# Side-chain swaps in an antibody Fv against a MafI family immunity protein

The target was a MafI family immunity protein from Pseudomonadota.

Target sequence: MNVDYQEIEKNFSELIISLSKVFTSEEINEITEFIGYGEYGLALDTVIDIITEENKEISHDNLSIIVKLSNIMGLETGVIIDKIARHIC

Starting Fv, numbered sequentially along each chain: VH: DVQLQQSGAELVRPGASVKLSCKASGYTFTSYAMHWVKQTPVHGLEWIGAILPAADVTAYSQKFKGKATKTADKSSSTAYMELRSLTSEDSAVYYCTISDVIKLYLEYWGQGTLVTVSS VL: DIVMTQSPKSMSMSVGERVTLSCKASENIRRYLSWYQQKPEQSPKLLIYGASNRHTGVPDRFTGSGSATDFTLTLSSVQAEDLADYYCGQVRFLSATFGAGTKLELK

This is the structural model for those sequences.
């Protein structure tokens, strides 16, 4: 699989900016630490875990970016949507 | 060609306020956090705070809460910082500087604005 | 708050000498350490990011190393134009902290 790391990082930047309204700085720092190590899968897992465990309300725009990231990274997008669907407002 | 153009030097009296500006060009203004840094010979570089204009989110160093207020105008790509209740301890050079939200380093710096507080 | 401690405060050296500057963080900051150079009457300039990555245009004689809490900046052969103040700093989401700086002076 030929992965475009520049595109992944661009979409993570957009996601971080959007989530900054809902996530604490400590939560954001957890995500950016994984991004800094190139662990993009773990970074996305961390976003999803924070949404579900901390019962965050997220926007449709947040969902759109998460879906795009999961597709770029070759993940199971349907499983991700199922995990966070009830958190979308 | 990223540029951060800061407003000119200020000479002000104690107790007054001053509003400094930092006009950005050469990058997408809303994709970066704008930081403000104070410099004096005694303390060196001190971080004041940051604003993320796209989300209208701000953060301040504990030392500068109540002293500094940051705003941004996305339409003009300009960040502002107001310093209140000035004393001689506020005399310094003030820099604006930017970071990408995930790369986490201060890549480009403005030229600095000298603020002198004297009676 | 994270405290960044630099040593030495100042250093006198001759052109061509090898110089090592130290920066220590009060807690683990992984590799999120940057070095900044400031020449007289100029704004700071990014030299090194991510502990060891040279910013564009930075000469090869500058080398950053370290991780976690202990970091160094090494100049393999100091030139006259390297006389400046050097600051380490760490940046997190909407926060930053700097060391007090190290002044490099000509002997």

All structures were computed, so every binding effect is a prediction rather than a measurement.

## VL Y32->F

VL Y32 lay against target E33 and hydrogen-bonded to the backbone of target T32. Modelling suggested that Y32->F might render the binder more potent than the starting design.

The new ring contacted target E33, G36 and Y37. Removing the hydroxyl probably let it settle against this patch, outweighing the lost hydrogen bond. This variant became the baseline.

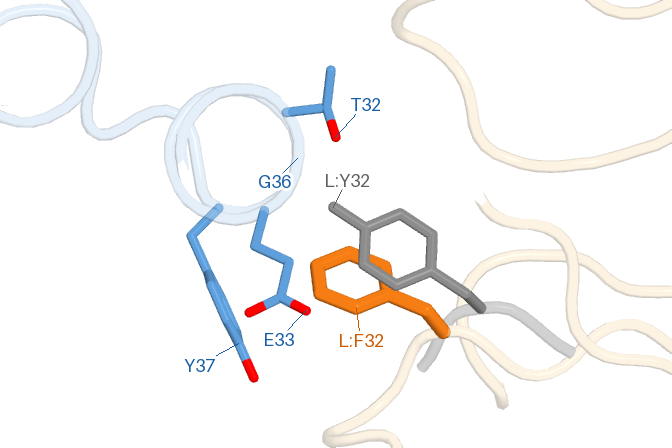
VL Y32->F, with the old side chain gray, the new one orange, and target T32, E33, G36 and Y37 blue. In every panel, a dashed line is a polar contact in that particular model; some don't hold up in repeat predictions, and the text doesn't count them.

## VH A55->V and VL R31->I

VH A55 touched target K21, while VL R31 met target Y37 and hydrogen-bonded to the G36 backbone. Applied together, the swaps yielded a tighter predicted binder, and both were kept.

VH V55 reached target I17 as well as K21, and VL I31 stayed on target Y37. Better nonpolar packing may have helped at either site.

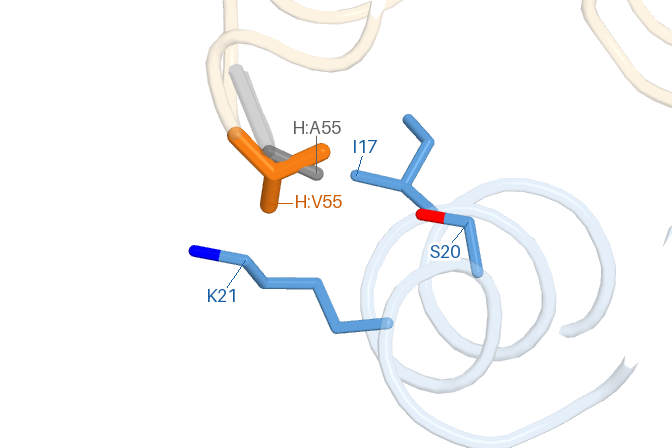
VH A55->V beside target I17, S20 and K21.

## VH S31->H, V55->A and V57->L

VH S31 grazed target I17, VH V55 rested on target I17 and K21, and VH V57 brushed target S20 and K21. The predicted effect on binding was a probable improvement.

VH H31 engaged target K10 and S13, and VH L57 settled on target S20, while VH A55 made only glancing contact. The longer side chains plausibly repaid the loss at VH 55, although contacts also shifted elsewhere. All three swaps entered the baseline.

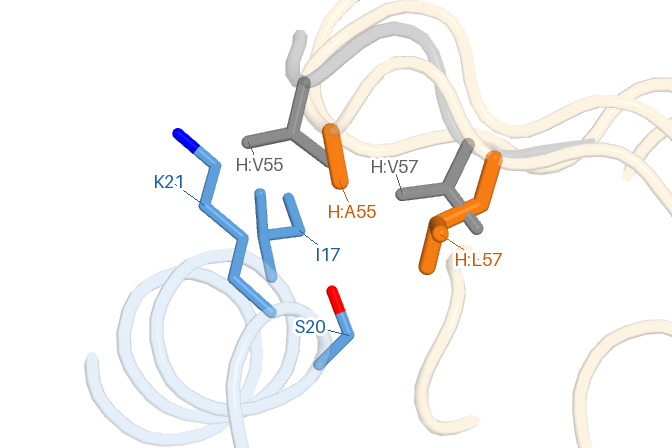
VH V55->A and V57->L near target I17, S20 and K21.

## VL R30->Q and I31->L

Both old residues touched target Y37, and VL R30 formed a salt bridge with target E33. Within the binder, these changes left predicted affinity about the same.

VL Q30 hydrogen-bonded to target E33 and Y37, perhaps compensating for the salt bridge, and VL L31 still met target Y37. The baseline stayed as it was.

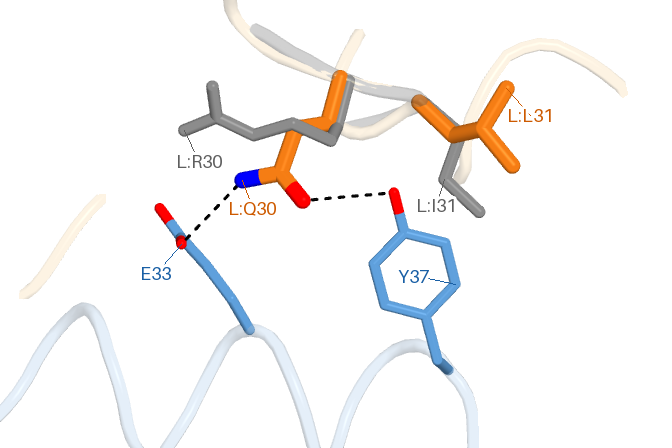
VL R30->Q and I31->L with target E33 and Y37.

## VL R30->L and F93->E

VL R30 paired with target E33. VL F93 covered target S20, S25 and I28, its backbone hydrogen-bonding to target N29. The swaps were predicted to render the binder far less potent than the baseline.

VL L30 kept contact but could form no salt bridge. VL E93 hydrogen-bonded to target S20 and touched I28, but lost S25 and N29. Placing a charge where a ring had packed was probably costly, though neither swap was tested alone. Both were dropped.

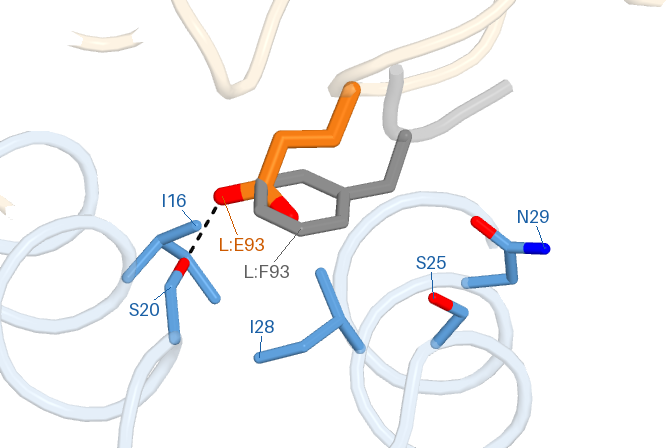
VL F93->E among target I16, S20, S25, I28 and N29.

## VH V101->W and VL F32->H

VH V101 nestled against target S13, I16 and I17, and VL F32 against target E33, G36 and Y37. Applied to the baseline, the swaps yielded a far looser predicted binder.

The complex could not be modelled reliably, so no contacts explained the result. Tryptophan may simply have been too bulky. Neither swap was kept.

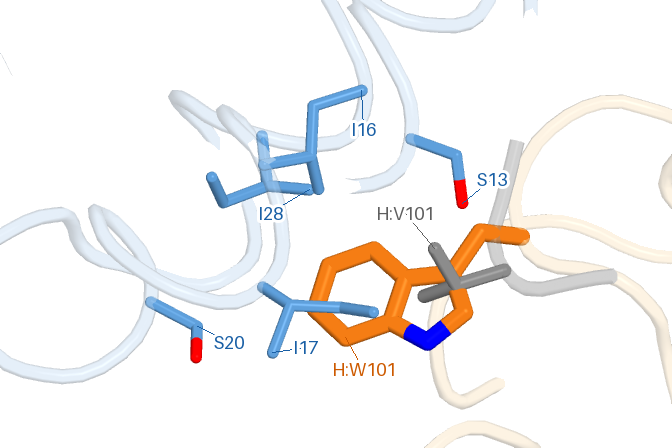
VH V101->W with target S13, I16, I17, S20 and I28.

## VH L52->T, D100->L and L104->D

VH L52 touched target I17, VH D100 hydrogen-bonded to target S13, and VH L104 lay on target T32 and E33. The computed verdict was a probable impairment.

VH T52 and D104 found no stable partners, and VH L100 only skimmed target S13. Lost packing, the missing hydrogen bond and repulsion from target E33 could each have contributed. The baseline stood.

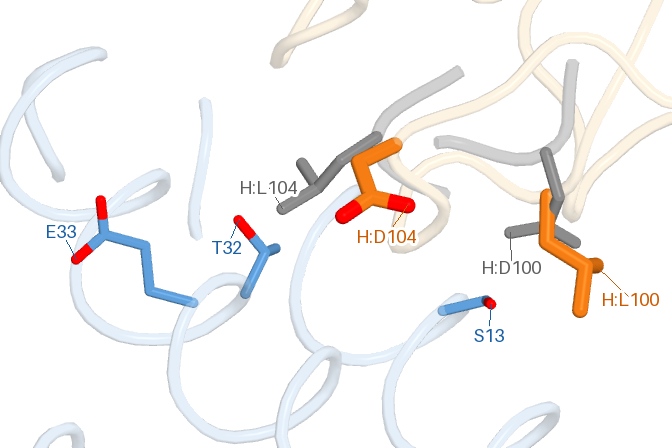
VH L104->D and D100->L near target S13, T32 and E33.

## VH L57->I, VH V101->L and VL F32->Y

VH L57 contacted target S20; VH V101, target S13, I16 and I17; and VL F32, target E33, G36 and Y37. Within the binder, these changes sharply decreased predicted affinity.

VH I57 made only light contact, VH L101 held only target I17, and VH D100 lost its hydrogen bond. VL Y32 gained hydrogen bonds to the target backbone but left target Y37. Close fit apparently mattered more than added polar bonds, and the variant was discarded.

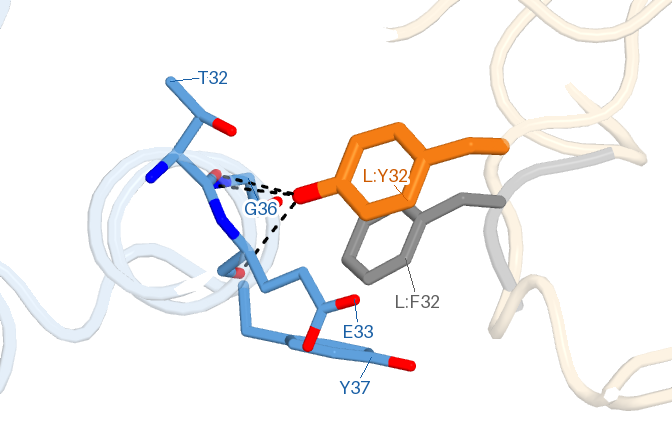
VL F32->Y beside target T32, E33, G36 and Y37.

## VH L104->F and VL F93->I

VH L104 rested on target T32 and E33, and VL F93 spanned target S20, S25 and I28. Modelling indicated that the swaps might leave the binder far less potent.

VH F104 preserved leucine's contacts, whereas VL I93 retained only target I28 and lost the backbone bond to target N29. This pointed to the missing VL ring as the likelier cause. Neither swap was retained.

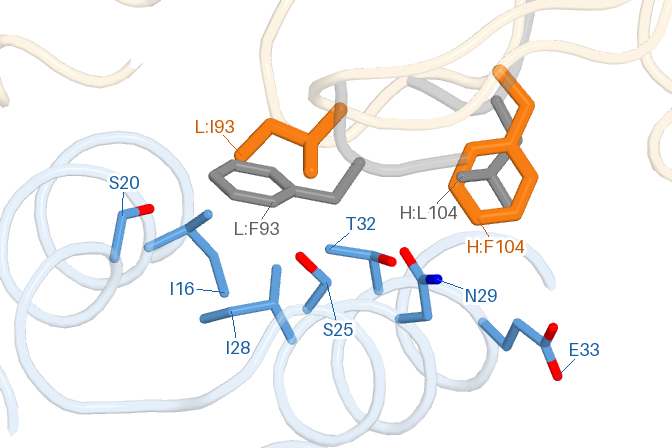
VL F93->I and VH L104->F with target S20, S25, I28, N29, T32 and E33.

## VH A55->G, VH L104->F and VL F32->I

VH A55 brushed target I17, S20 and K21, VH L104 met target T32 and E33, and VL F32 covered target E33, G36 and Y37. Together, the swaps produced a much looser binder in the prediction.

The VH G55 backbone hydrogen-bonded to target S20, and VH F104 touched target T32 and G36. VL I32 kept only target Y37, and VL R30 lost its salt bridge. A weakened hold around target E33 was the likely cost, and the baseline remained.

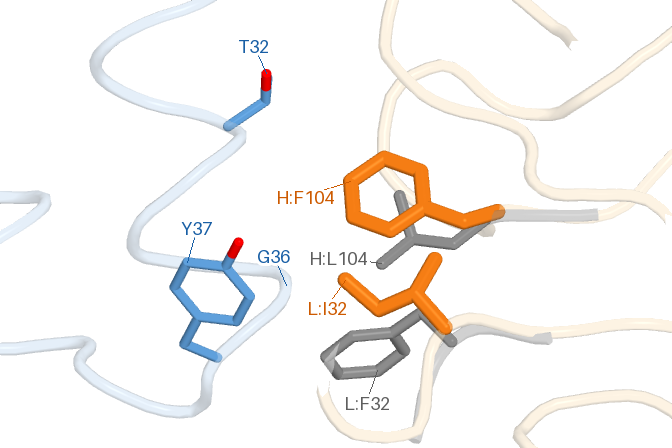
VL F32->I and VH L104->F near target T32, G36 and Y37, with the old binder laid onto the new pose.

## VH A55->Y and I102->A

VH A55 grazed target I17, S20 and K21, while VH I102 fitted against target E9, F12, S13 and I35. For target binding, the prediction was a probable impairment.

VH Y55 leaned on target I17 and K21, but VH A102 reached only target S13. Losing hydrophobic contact with target F12 and I35 presumably outweighed anything tyrosine added. Both swaps were set aside.

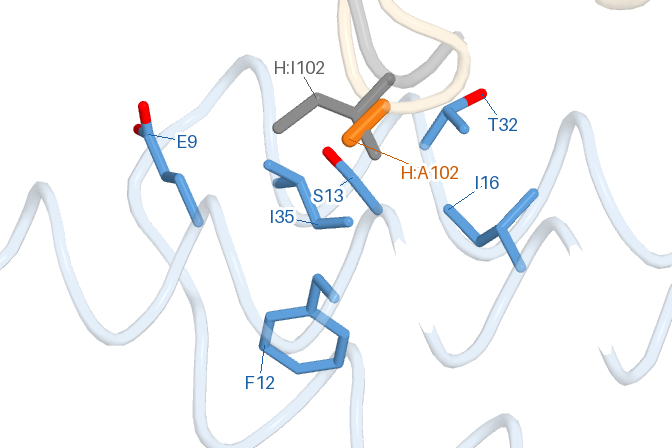
VH I102->A among target E9, F12, S13 and I35.

## VH T30->I, A54->L and V101->S

VH T30 and A54 skimmed target I17, the latter also K21, and VH V101 sat against target S13, I16 and I17. The changes greatly lowered the binder's computed affinity.

VH I30 remained peripheral and VH L54 pressed on target I17, but VH S101 made only faint contacts. Small, polar serine seemed a poor match for the target's isoleucines. The variant was not carried forward.

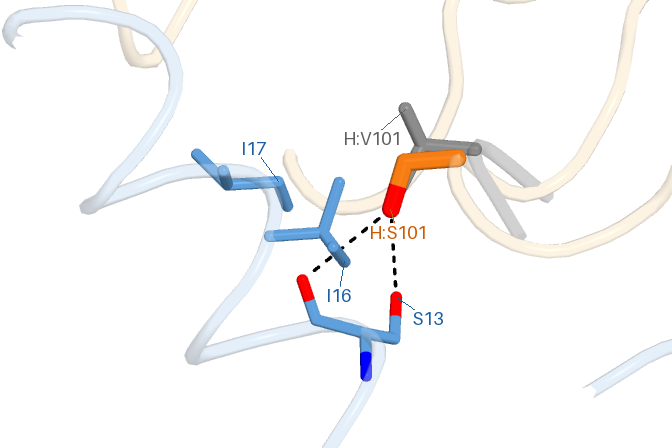
VH V101->S facing target S13, I16 and I17.

## VH H31->Y, VH A55->K and VL R30->F

VH H31 touched target K10 and S13, VH A55 brushed target I17, S20 and K21, and VL R30 engaged target E33 and Y37. The swaps were expected to render the binder far less potent than the baseline.

VH K55 contacted target I17, S18 and K21, but VH Y31 scarcely reached the target, and VL F30 packed without a salt bridge. VH D100 and L104 also lost contacts, suggesting that the disturbance had spread to CDR-H3. None of the swaps was kept.

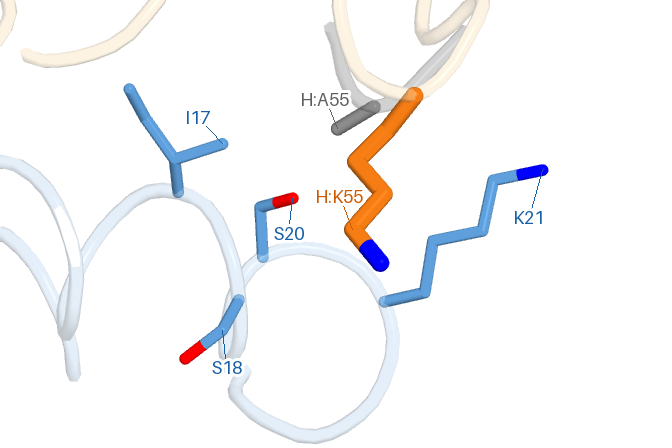
VH A55->K beside target I17, S18, S20 and K21.

## VL F32->V and R92->G

VL F32 covered target E33, G36 and Y37, while VL R92 lay on target N29 and formed a salt bridge with target E33. Applied to this binder, the swaps gave far looser modelled binding.

VL V32 reached only target E33, and VL G92 hardly met target N29. Shortening both residues probably sacrificed too much packing and charge pairing. The baseline was unchanged.

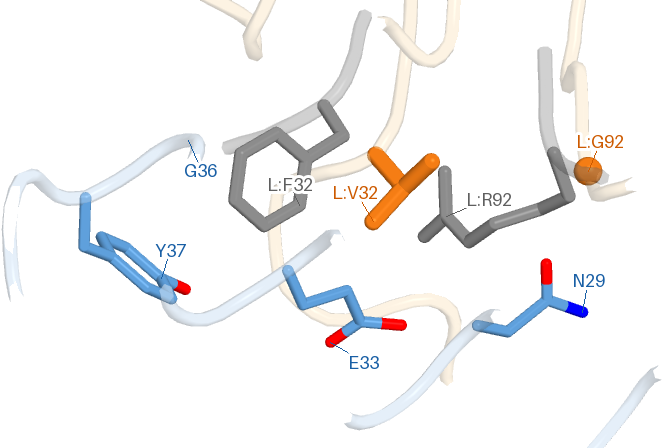
VL F32->V and R92->G with target N29, E33, G36 and Y37.

## VH I102->F and VL F32->N

VH I102 contacted target E9, F12, S13 and I35, and VL F32 contacted target E33, G36 and Y37. The predicted result was a probable impairment, and a large one.

VH F102 traded target F12 for T32, VL N32 merely grazed target Y37, and VH D100 lost its hydrogen bond. Extra bulk in VH, the missing ring in VL, or both could have been responsible. Neither swap was adopted.

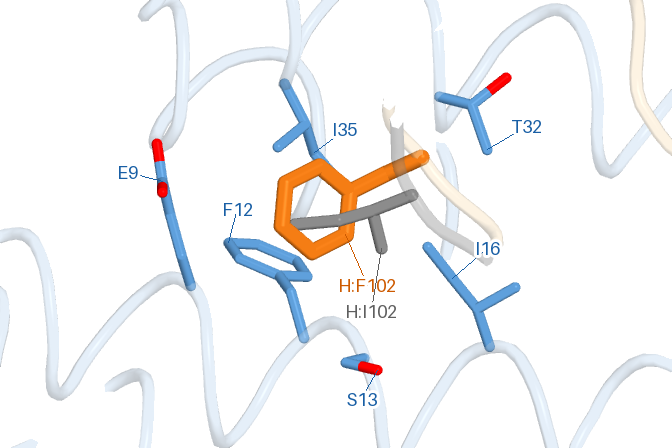
VH I102->F among target E9, F12, S13, T32 and I35.

## The resulting design

The best design overall was: VH: DVQLQQSGAELVRPGASVKLSCKASGYTFTHYAMHWVKQTPVHGLEWIGAILPAADLTAYSQKFKGKATKTADKSSSTAYMELRSLTSEDSAVYYCTISDVIKLYLEYWGQGTLVTVSS VL: DIVMTQSPKSMSMSVGERVTLSCKASENIRIFLSWYQQKPEQSPKLLIYGASNRHTGVPDRFTGSGSATDFTLTLSSVQAEDLADYYCGQVRFLSATFGAGTKLELK

It carried VH S31->H and V57->L with VL R31->I and Y32->F, VH 55 having returned to alanine. It was predicted to bind far better than the starting Fv, through a confidently modelled interface.

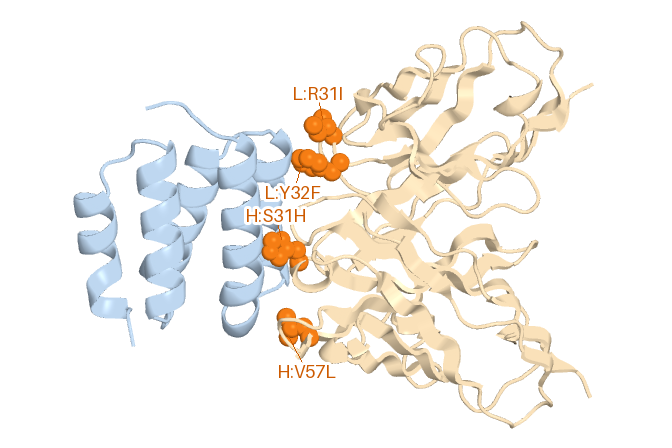
The final complex, with the target pale blue, the binder pale orange, and side chains that differ from the start as orange spheres.

## What this target wants from a binder

The predictions favored closely fitted nonpolar side chains on the target's helices. In CDR-H3, that meant compact VH V101 on target I16 and I17, VH I102 on target F12 and I35, and VH L104 on target T32 and E33. Leucines at VH 52 and 57, histidine at VH 31 and isoleucine at VL 31 extended the contact. Phenylalanine was preferred at VL 32, over target E33, G36 and Y37, and at VL 93, over target S20, S25 and I28.

The favored polar partners were VH D100 for target S13, and VL R30 and R92 for target E33, with glutamine apparently tolerated at VL 30.

The predictions argued against resizing VH 101 or 102, replacing either VL phenylalanine, or giving up central contacts for new ones at VH 55. Only VL Y32->F was tested alone, so the other preferences remained inferences from combined swaps.